# Fitting a nanobody to an Echinicola LytTR-type protein

Let's begin with a phenylalanine. It sat in a loop just past a short strand of our target, an HTH LytTR-type domain-containing protein from Echinicola, and together with that strand and a nearby helix it formed the site.

The target: MKYLFLKNETEAANIPMDTILSLEVKDYYLSCHTVCGRDFSCSRVLNEIEGELPAHFVRINRNTIVNLRKVQLVNFKERTVYMNENLAYQMAIRRMKTIRNAINEYESDRHDFGR

The starting nanobody: QVQLQESGGGLVAAGGSLRLSCAASGNISSIAYMGWYRQAPGKERELVASINIFGRTNYADSVKGRFTISRDNAKNTVYLAMASLKPEDTAVYYCAASTFYRFGGEAYFSDFYDYWGQGTQVTVSS

Predicted starting complex, target first:
């Protein structure tokens, strides 16, 4: 199982990547949102974390990376990605082609190697 | 807005063939799925076939092996080739489009289709 290591001034955690819904920058802090609803916040830069993540983690705007394995629905008209009923993000207009290609590659190559 | 225009319906003898067409216009880049639904008198509208923007298809069990959905991206048109037609295929056939892409789904239900055509009648005589 792959893990993302995050730490802040008070805590450190190895977060199983299978539990990550999204990574979101708010007010200069990165929040890692997980399936259990608990968040881990740190001061890391999203570009640096993006390089540590597998290809099924996709940057959808300046502030947000989503785990395609956890996306339920995309509304292409409203450019909205739904992780669940309570968690959704807007895709940037300039990223739409890249995001569509990433979804197509994910769906075409979707096969759980080693599971 | 997306507009959908069906064509190709009509009367055909049992065992015959028809090809339905659905041309999409307007904001077609927002479309994630297109499909064909049918409604016979006194019955609920049911899925016949669907195709997504990546070319993946789905069919109702009652039409598998007889109907083929396909897409011409240059014309923004979806086709339903119907072969070995039976009287029970008699219905109004509706083209539909959805702007929602659902991960992991095999079949679409009509709960997220944003746009519908006016319908075209298919009548299969015995």
């Amino acid at each position: 199982m792959k893990y993302l290591f995050l730490k802040n001034e008070t805590e450190a955690a190895n977060i199983p990547m299978d539990t990550i819904l999204s990574l979101e920058v708010k007010d200069y802090y990165l929040s890692c949102h997980t399936v259990c609803g608990r968040d881990f916040s740190c001061s890391r830069v999203l570009n640096e974390i993006e390089g540590e993540l597998p290809a099924h983690f996709v940057r959808i705007n300046r502030n947000t990376i989503v785990n395609l394995r956890k996306v339920q629905l995309v509304n292409f008209k409203e450019r909205t990605v739904y992780m669940n009923e309570n968690l959704a993000y807007q895709m940037a207009i300039r990223r739409m082609k890249t995001i569509r290609n990433a979804i197509n590659e994910y769906e075409s190559d979707r096969h759980d190697f080693g599971r | 807005q997306v507009q959908l225009q069906e064509s190709g319906g009509g009367l055909v003898a049992a065992g015959g063939s028809l090809r339905l067409s659905c041309a999409a216009s307007g904001n077609i880049s927002s479309i994630a799925y297109m499909g064909w639904y049918r409604q016979a008198p006194g019955k609920e509208r049911e899925l016949v076939a669907s195709i997504n923007i990546f070319g993946r298809t789905n069919y109702a069990d009652s039409v598998k092996g007889r109907f083929t959905i396909s897409r011409d991206n240059a014309k923004n048109t979806v086709y339903l080739a119907m072969a070995s037609l039976k009287p029970e295929d008699t219905a109004v056939y509706y083209c539909a489009a959805s702007t929602f892409y659902r991960f992991g789904g095999e079949a679409y239900f009509s709960d997220f289709y944003d746009y519908w055509g006016q319908g075209t009648q298919v009548t299969v005589s015995s």

Every structure here was modelled, and every binding outcome was predicted from those models rather than measured. Numbering runs sequentially along each chain, without an antibody scheme.

That phenylalanine was target F76, and binder A32, I53 and Y101 gathered around it. In the binder's CDR3 loop, T99, Y101 and F103 made backbone-to-backbone hydrogen bonds with target F76, V74 and Q72, respectively. A script chose the swaps, applying each round to the running best.

## Round 1: F112→W

First came F112→W, in CDR3. The predicted verdict: an equivalent binder. Neither ring made steady contact with the target, so the larger one apparently had nothing to add. The starting design remained the running best.

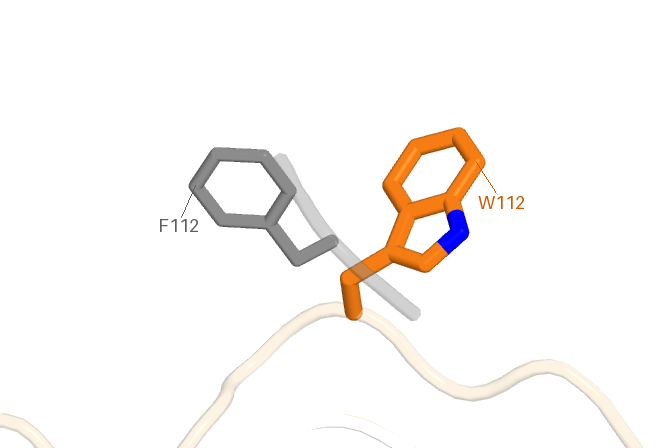
F112→W, with the old side chain gray and the new one orange; target residues, blue in these close-ups, are too distant to appear here. In every panel, a dashed line is a polar contact in that particular model; the discussion ignores those that don't recur across predictions.

## Round 2: I53→F + A107→P + D111→E

The I53→F + A107→P + D111→E variant gained predicted affinity and became the running best. In CDR2, isoleucine had touched only target F76, whereas phenylalanine also reached target R100 and I103. Binder I31 gained a backbone hydrogen bond to that arginine, while binder F54 let go of I103.

The two CDR3 positions had no steady contact before or after. That made the new ring the likeliest contributor, although this round did not isolate it.

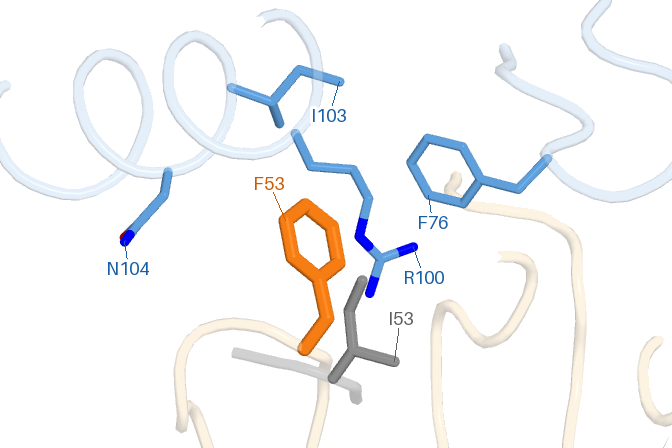
I53→F beside target F76, R100, I103 and N104.

## Round 3: F53→L

Carrying F53→L, the binder was predicted to bind far worse than the running best. Leucine kept target F76 and R100 but lost I103. Binder F54 regained I103, and binder R102 lost target L73. Hydrophobicity alone seemed insufficient, with the ring's reach and flat face probably mattering too. F53 stayed.

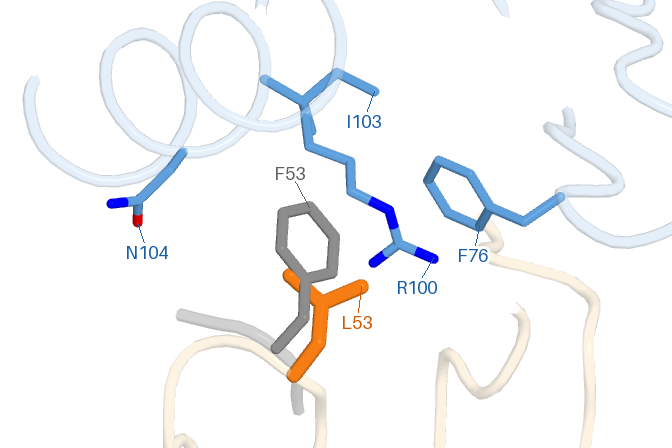
F53→L with target F76, R100, I103 and N104.

## Round 4: S30→D

The prediction flagged S30→D as an affinity gain, and the swap was carried forward. In the running best, this CDR1 serine had rested against target F76; aspartate lay against target K77 instead. A negative group near a lysine plausibly helped, though no salt bridge appeared.

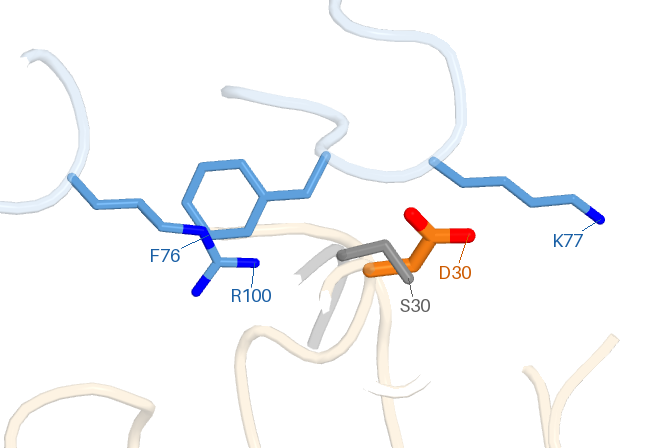
S30→D near target F76, K77 and R100.

## Round 5: G105→S

For G105→S, the computed verdict was an equivalent binder. This CDR3 position had no steady target contact either way, and the loop apparently tolerated a small side chain. The running best kept its glycine.

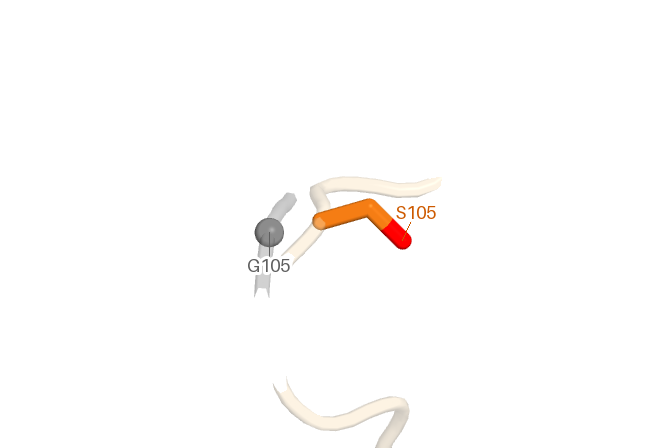
G105→S, with no target residue near enough to draw.

## Round 6: D30→E + Y101→H + F103→M

The D30→E + Y101→H + F103→M variant lost a great deal of predicted affinity and was dropped. It could not be placed reliably on the target, so consider what was replaced.

Binder D30 had touched target K77. Binder Y101 had lain against target F76, I103 and E107, hydrogen bonding to the last, and binder F103 had nestled among target V71, Q72, I103 and Y106. Histidine and methionine may have covered those surfaces poorly, but no single swap could be blamed.

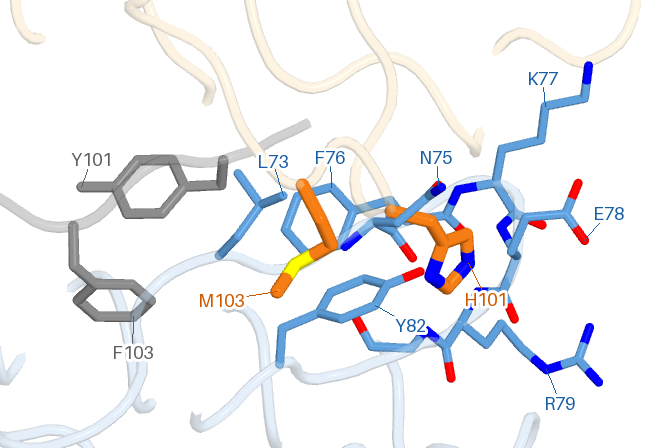
F103→M and Y101→H, with the variant laid onto the earlier design's pose, near target L73, N75, F76, K77 and Y82.

## Round 7: R102→Y + F103→R + G104→S

With R102→Y + F103→R + G104→S, the binder was expected to bind far worse than the running best, which stood. No dependable complex emerged. Binder R102 had leaned on target L73, and binder G104 had lacked a steady partner. Putting a charge into F103's largely hydrophobic seat was one plausible cause among these CDR3 changes.

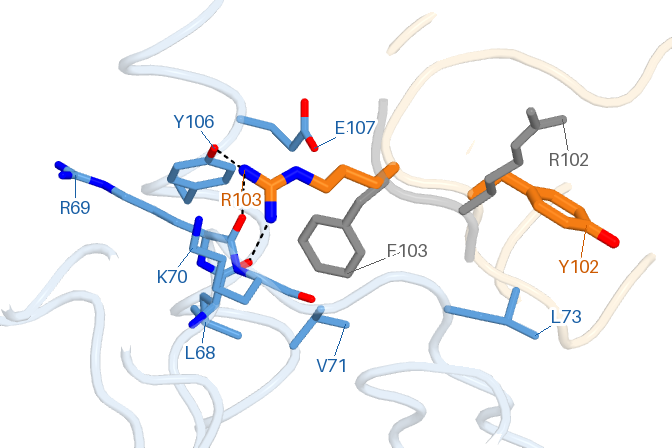
F103→R and R102→Y with target L68, V71, L73, Y106 and E107.

## Round 8: R56→I + Y101→F + R102→Y

R56→I + Y101→F + R102→Y drew a flag for a large predicted affinity loss and was discarded. The binder's position became uncertain. In CDR2, R56 had only grazed target E107, S108 and H111. Phenylalanine lacked the hydroxyl with which binder Y101 presumably bonded to target E107, but the new tyrosine at 102, shared with the previous round, was also a suspect.

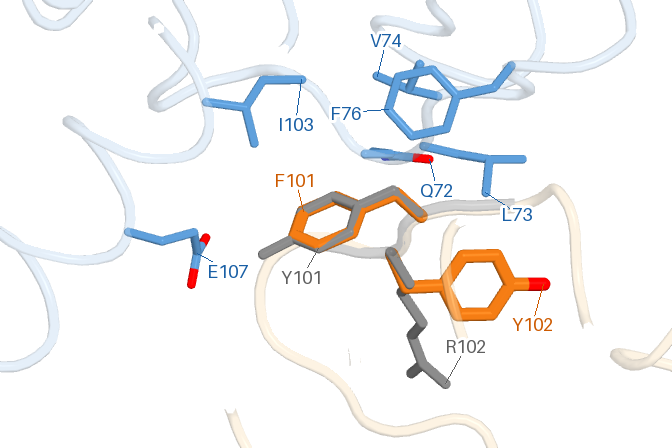
Y101→F and R102→Y with target L73, V74, F76, I103 and E107.

## Round 9: D30→N

Next, D30→N. The predicted verdict: a severely impaired binder, with no trustworthy placement. Asparagine kept aspartate's shape but removed the charge beside target K77. Remember, though, that neutral serine had been tolerated here, so the contacts did not explain so large a fall. D30 stayed.

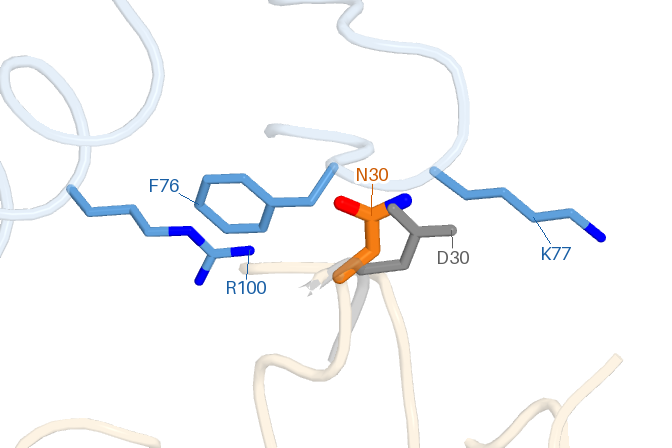
D30→N near target F76, K77 and R100.

## Round 10: F53→L + R102→L + F103→R

The F53→L + R102→L + F103→R variant lost predicted affinity heavily and was set aside. The model offered no convincing arrangement. Leucine at binder position 53 had already been costly alone, and arginine again replaced the ring beside target V71 and Y106. Any effect of the swap facing target L73 could not be separated out.

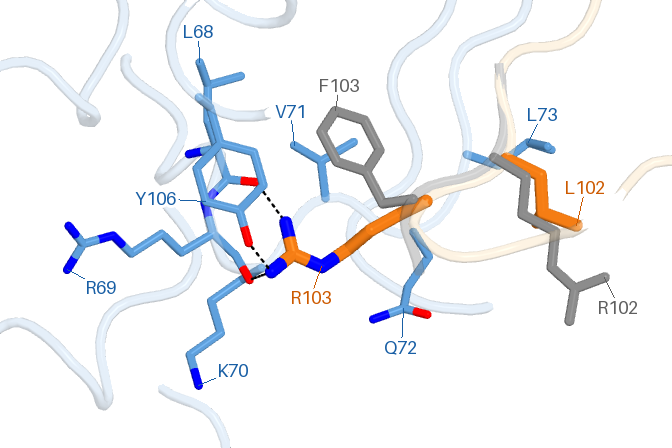
F103→R and R102→L with target L68, V71, Q72, L73 and Y106.

## Round 11: R102→V + G105→S + F112→W

Carrying R102→V + G105→S + F112→W, the binder was predicted to bind better than the running best, and all three swaps went forward. Valine touched target L73 as arginine had, while the other two positions still made no steady contact.

Valine favors extended backbones and suits a leucine neighbor, so it may have steadied CDR3 along the target strand. Its companions had each changed little alone, but valine was never tested by itself, so the credit belonged to the combination.

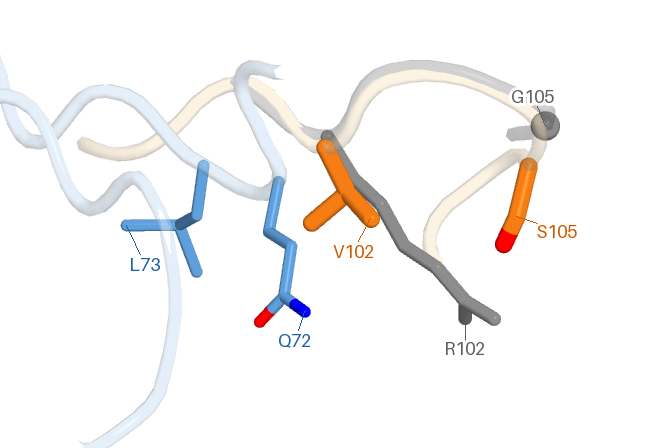
R102→V and G105→S with target Q72 and L73.

## Round 12: D30→Y + A32→G + F53→D

The flag on D30→Y + A32→G + F53→D was a steep loss of computed affinity, and the running best held. Tyrosine still met target K77, but glycine merely brushed target F76 and R100. Aspartate traded the ring's packing for a salt bridge to R100.

Elsewhere, target E107 lost its contact with binder F54 and its salt bridge with binder R56, and binder Y115 lost a hydrogen bond to target K77. The new charge pair apparently could not repay all that.

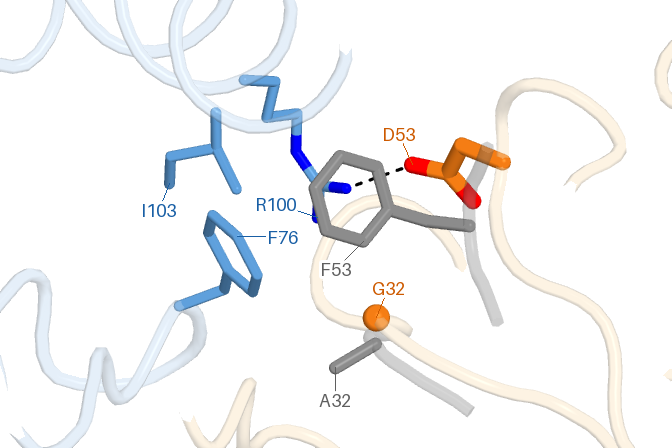
F53→D and A32→G beside target F76, R100 and I103.

## Round 13: F54→A + R56→K + F100→W

On F54→A + R56→K + F100→W, the modelled verdict was an equivalent binder, so nothing was adopted. In CDR2, alanine kept target N104, but both positions lost target E107. In CDR3, tryptophan retained target L73 and N75 and added Y82. Binder T99 also gained a hydrogen bond to target N75, and binder F103 reached target V74. Gains along the strand may have offset losses on the helix.

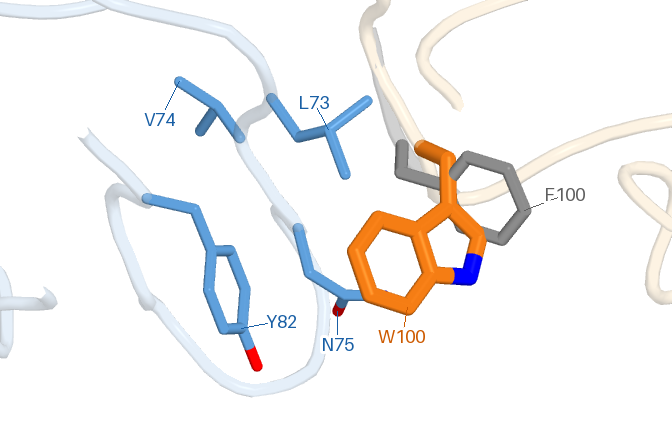
F100→W with target L73, V74, N75 and Y82.

## Round 14: D30→W + T99→Y + F103→K

The D30→W + T99→Y + F103→K variant shed much of its predicted affinity and was not kept. Its placement was unresolved. Bulky rings replaced two small residues that had adjoined target K77, and a charge again replaced binder F103. Crowding, an unfavorably buried lysine, or both could have been responsible.

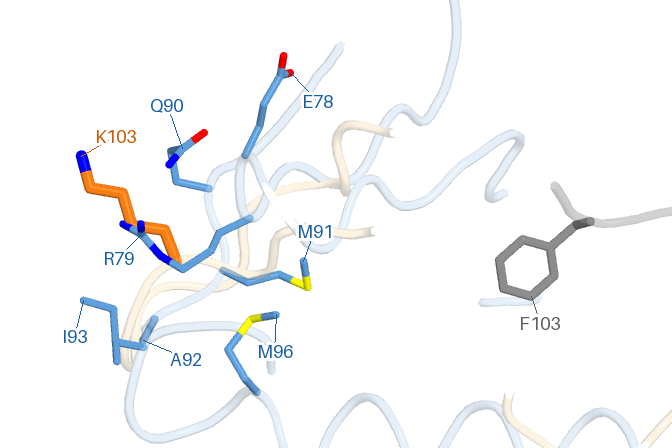
F103→K, with the variant laid onto the earlier design's pose, near target E78, R79, Q90, M91, I93 and M96.

## Round 15: I31→W + F53→L + F103→L

With I31→W + F53→L + F103→L, the binder was predicted to bind worse than the running best, which stayed. Tryptophan only skimmed target K77, and that position's backbone bond to target R100 vanished. Binder L53 retained only target F76. Binder L103 kept target V71, Y106 and the backbone bond to Q72, so both leucines had lost target I103.

Binder A32 also left target F76, and binder F54 and R56 left target E107. New contacts may have cushioned the loss: binder D30 met target F76 and formed a salt bridge with target R100, which binder F54 now touched too.

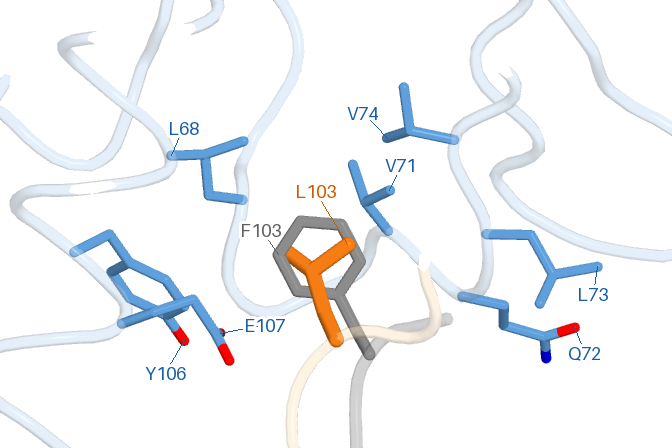
F103→L among target V71, Q72, L73, V74 and Y106.

## Round 16: Y101→R

Y101→R was flagged for a large loss of predicted affinity, and tyrosine stayed. You might have expected arginine to pair with target E107, yet no reliable complex appeared. Tyrosine had combined a hydrogen bond to that glutamate with a ring against target F76 and I103, and a flexible, charged chain probably could not do both jobs.

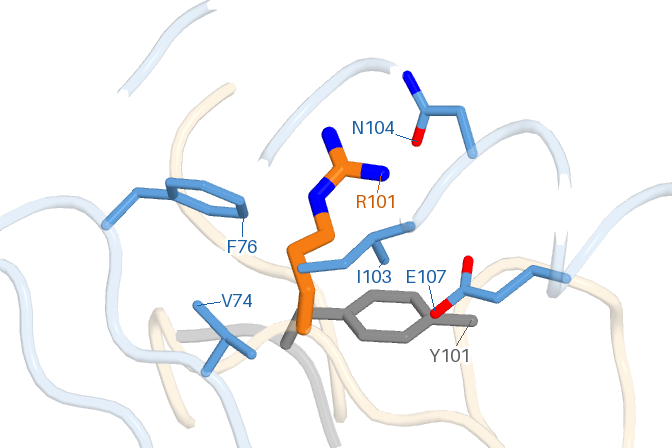
Y101→R with target V74, F76, I103, N104 and E107.

## What this target wanted

The overall best came from round 11 and was predicted to bind far better than the start, with a confidently modelled interface. It carried S30→D + I53→F + R102→V + G105→S + A107→P + D111→E + F112→W.

Its sequence: QVQLQESGGGLVAAGGSLRLSCAASGNISDIAYMGWYRQAPGKERELVASINFFGRTNYADSVKGRFTISRDNAKNTVYLAMASLKPEDTAVYYCAASTFYVFGSEPYFSEWYDYWGQGTQVTVSS

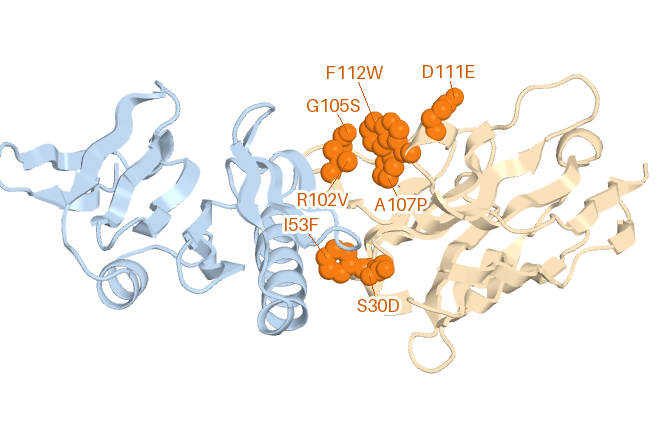
The whole final complex, with the target pale blue, the binder pale orange and side chains that differ from the start as orange spheres.

So what should you take away? The predictions favored a CDR3 whose backbone paired with target Q72, V74 and F76, and aromatic side chains at binder positions 53, 101 and 103 converging on target I103. Single swaps supported phenylalanine at 53 and tyrosine at 101, while the case for phenylalanine at 103 rested on its contacts and on combined swaps.

Around that core, they favored aspartate at binder position 30, beside target K77, and a combination that set valine at 102 against target L73. Binder positions 54, 56 and 100 tolerated a joint change, and 105 and 112 mattered little singly.

They argued against asparagine at binder position 30 and, above all, against designs that made the central rings smaller or replaced them with charges, even where a salt bridge was on offer.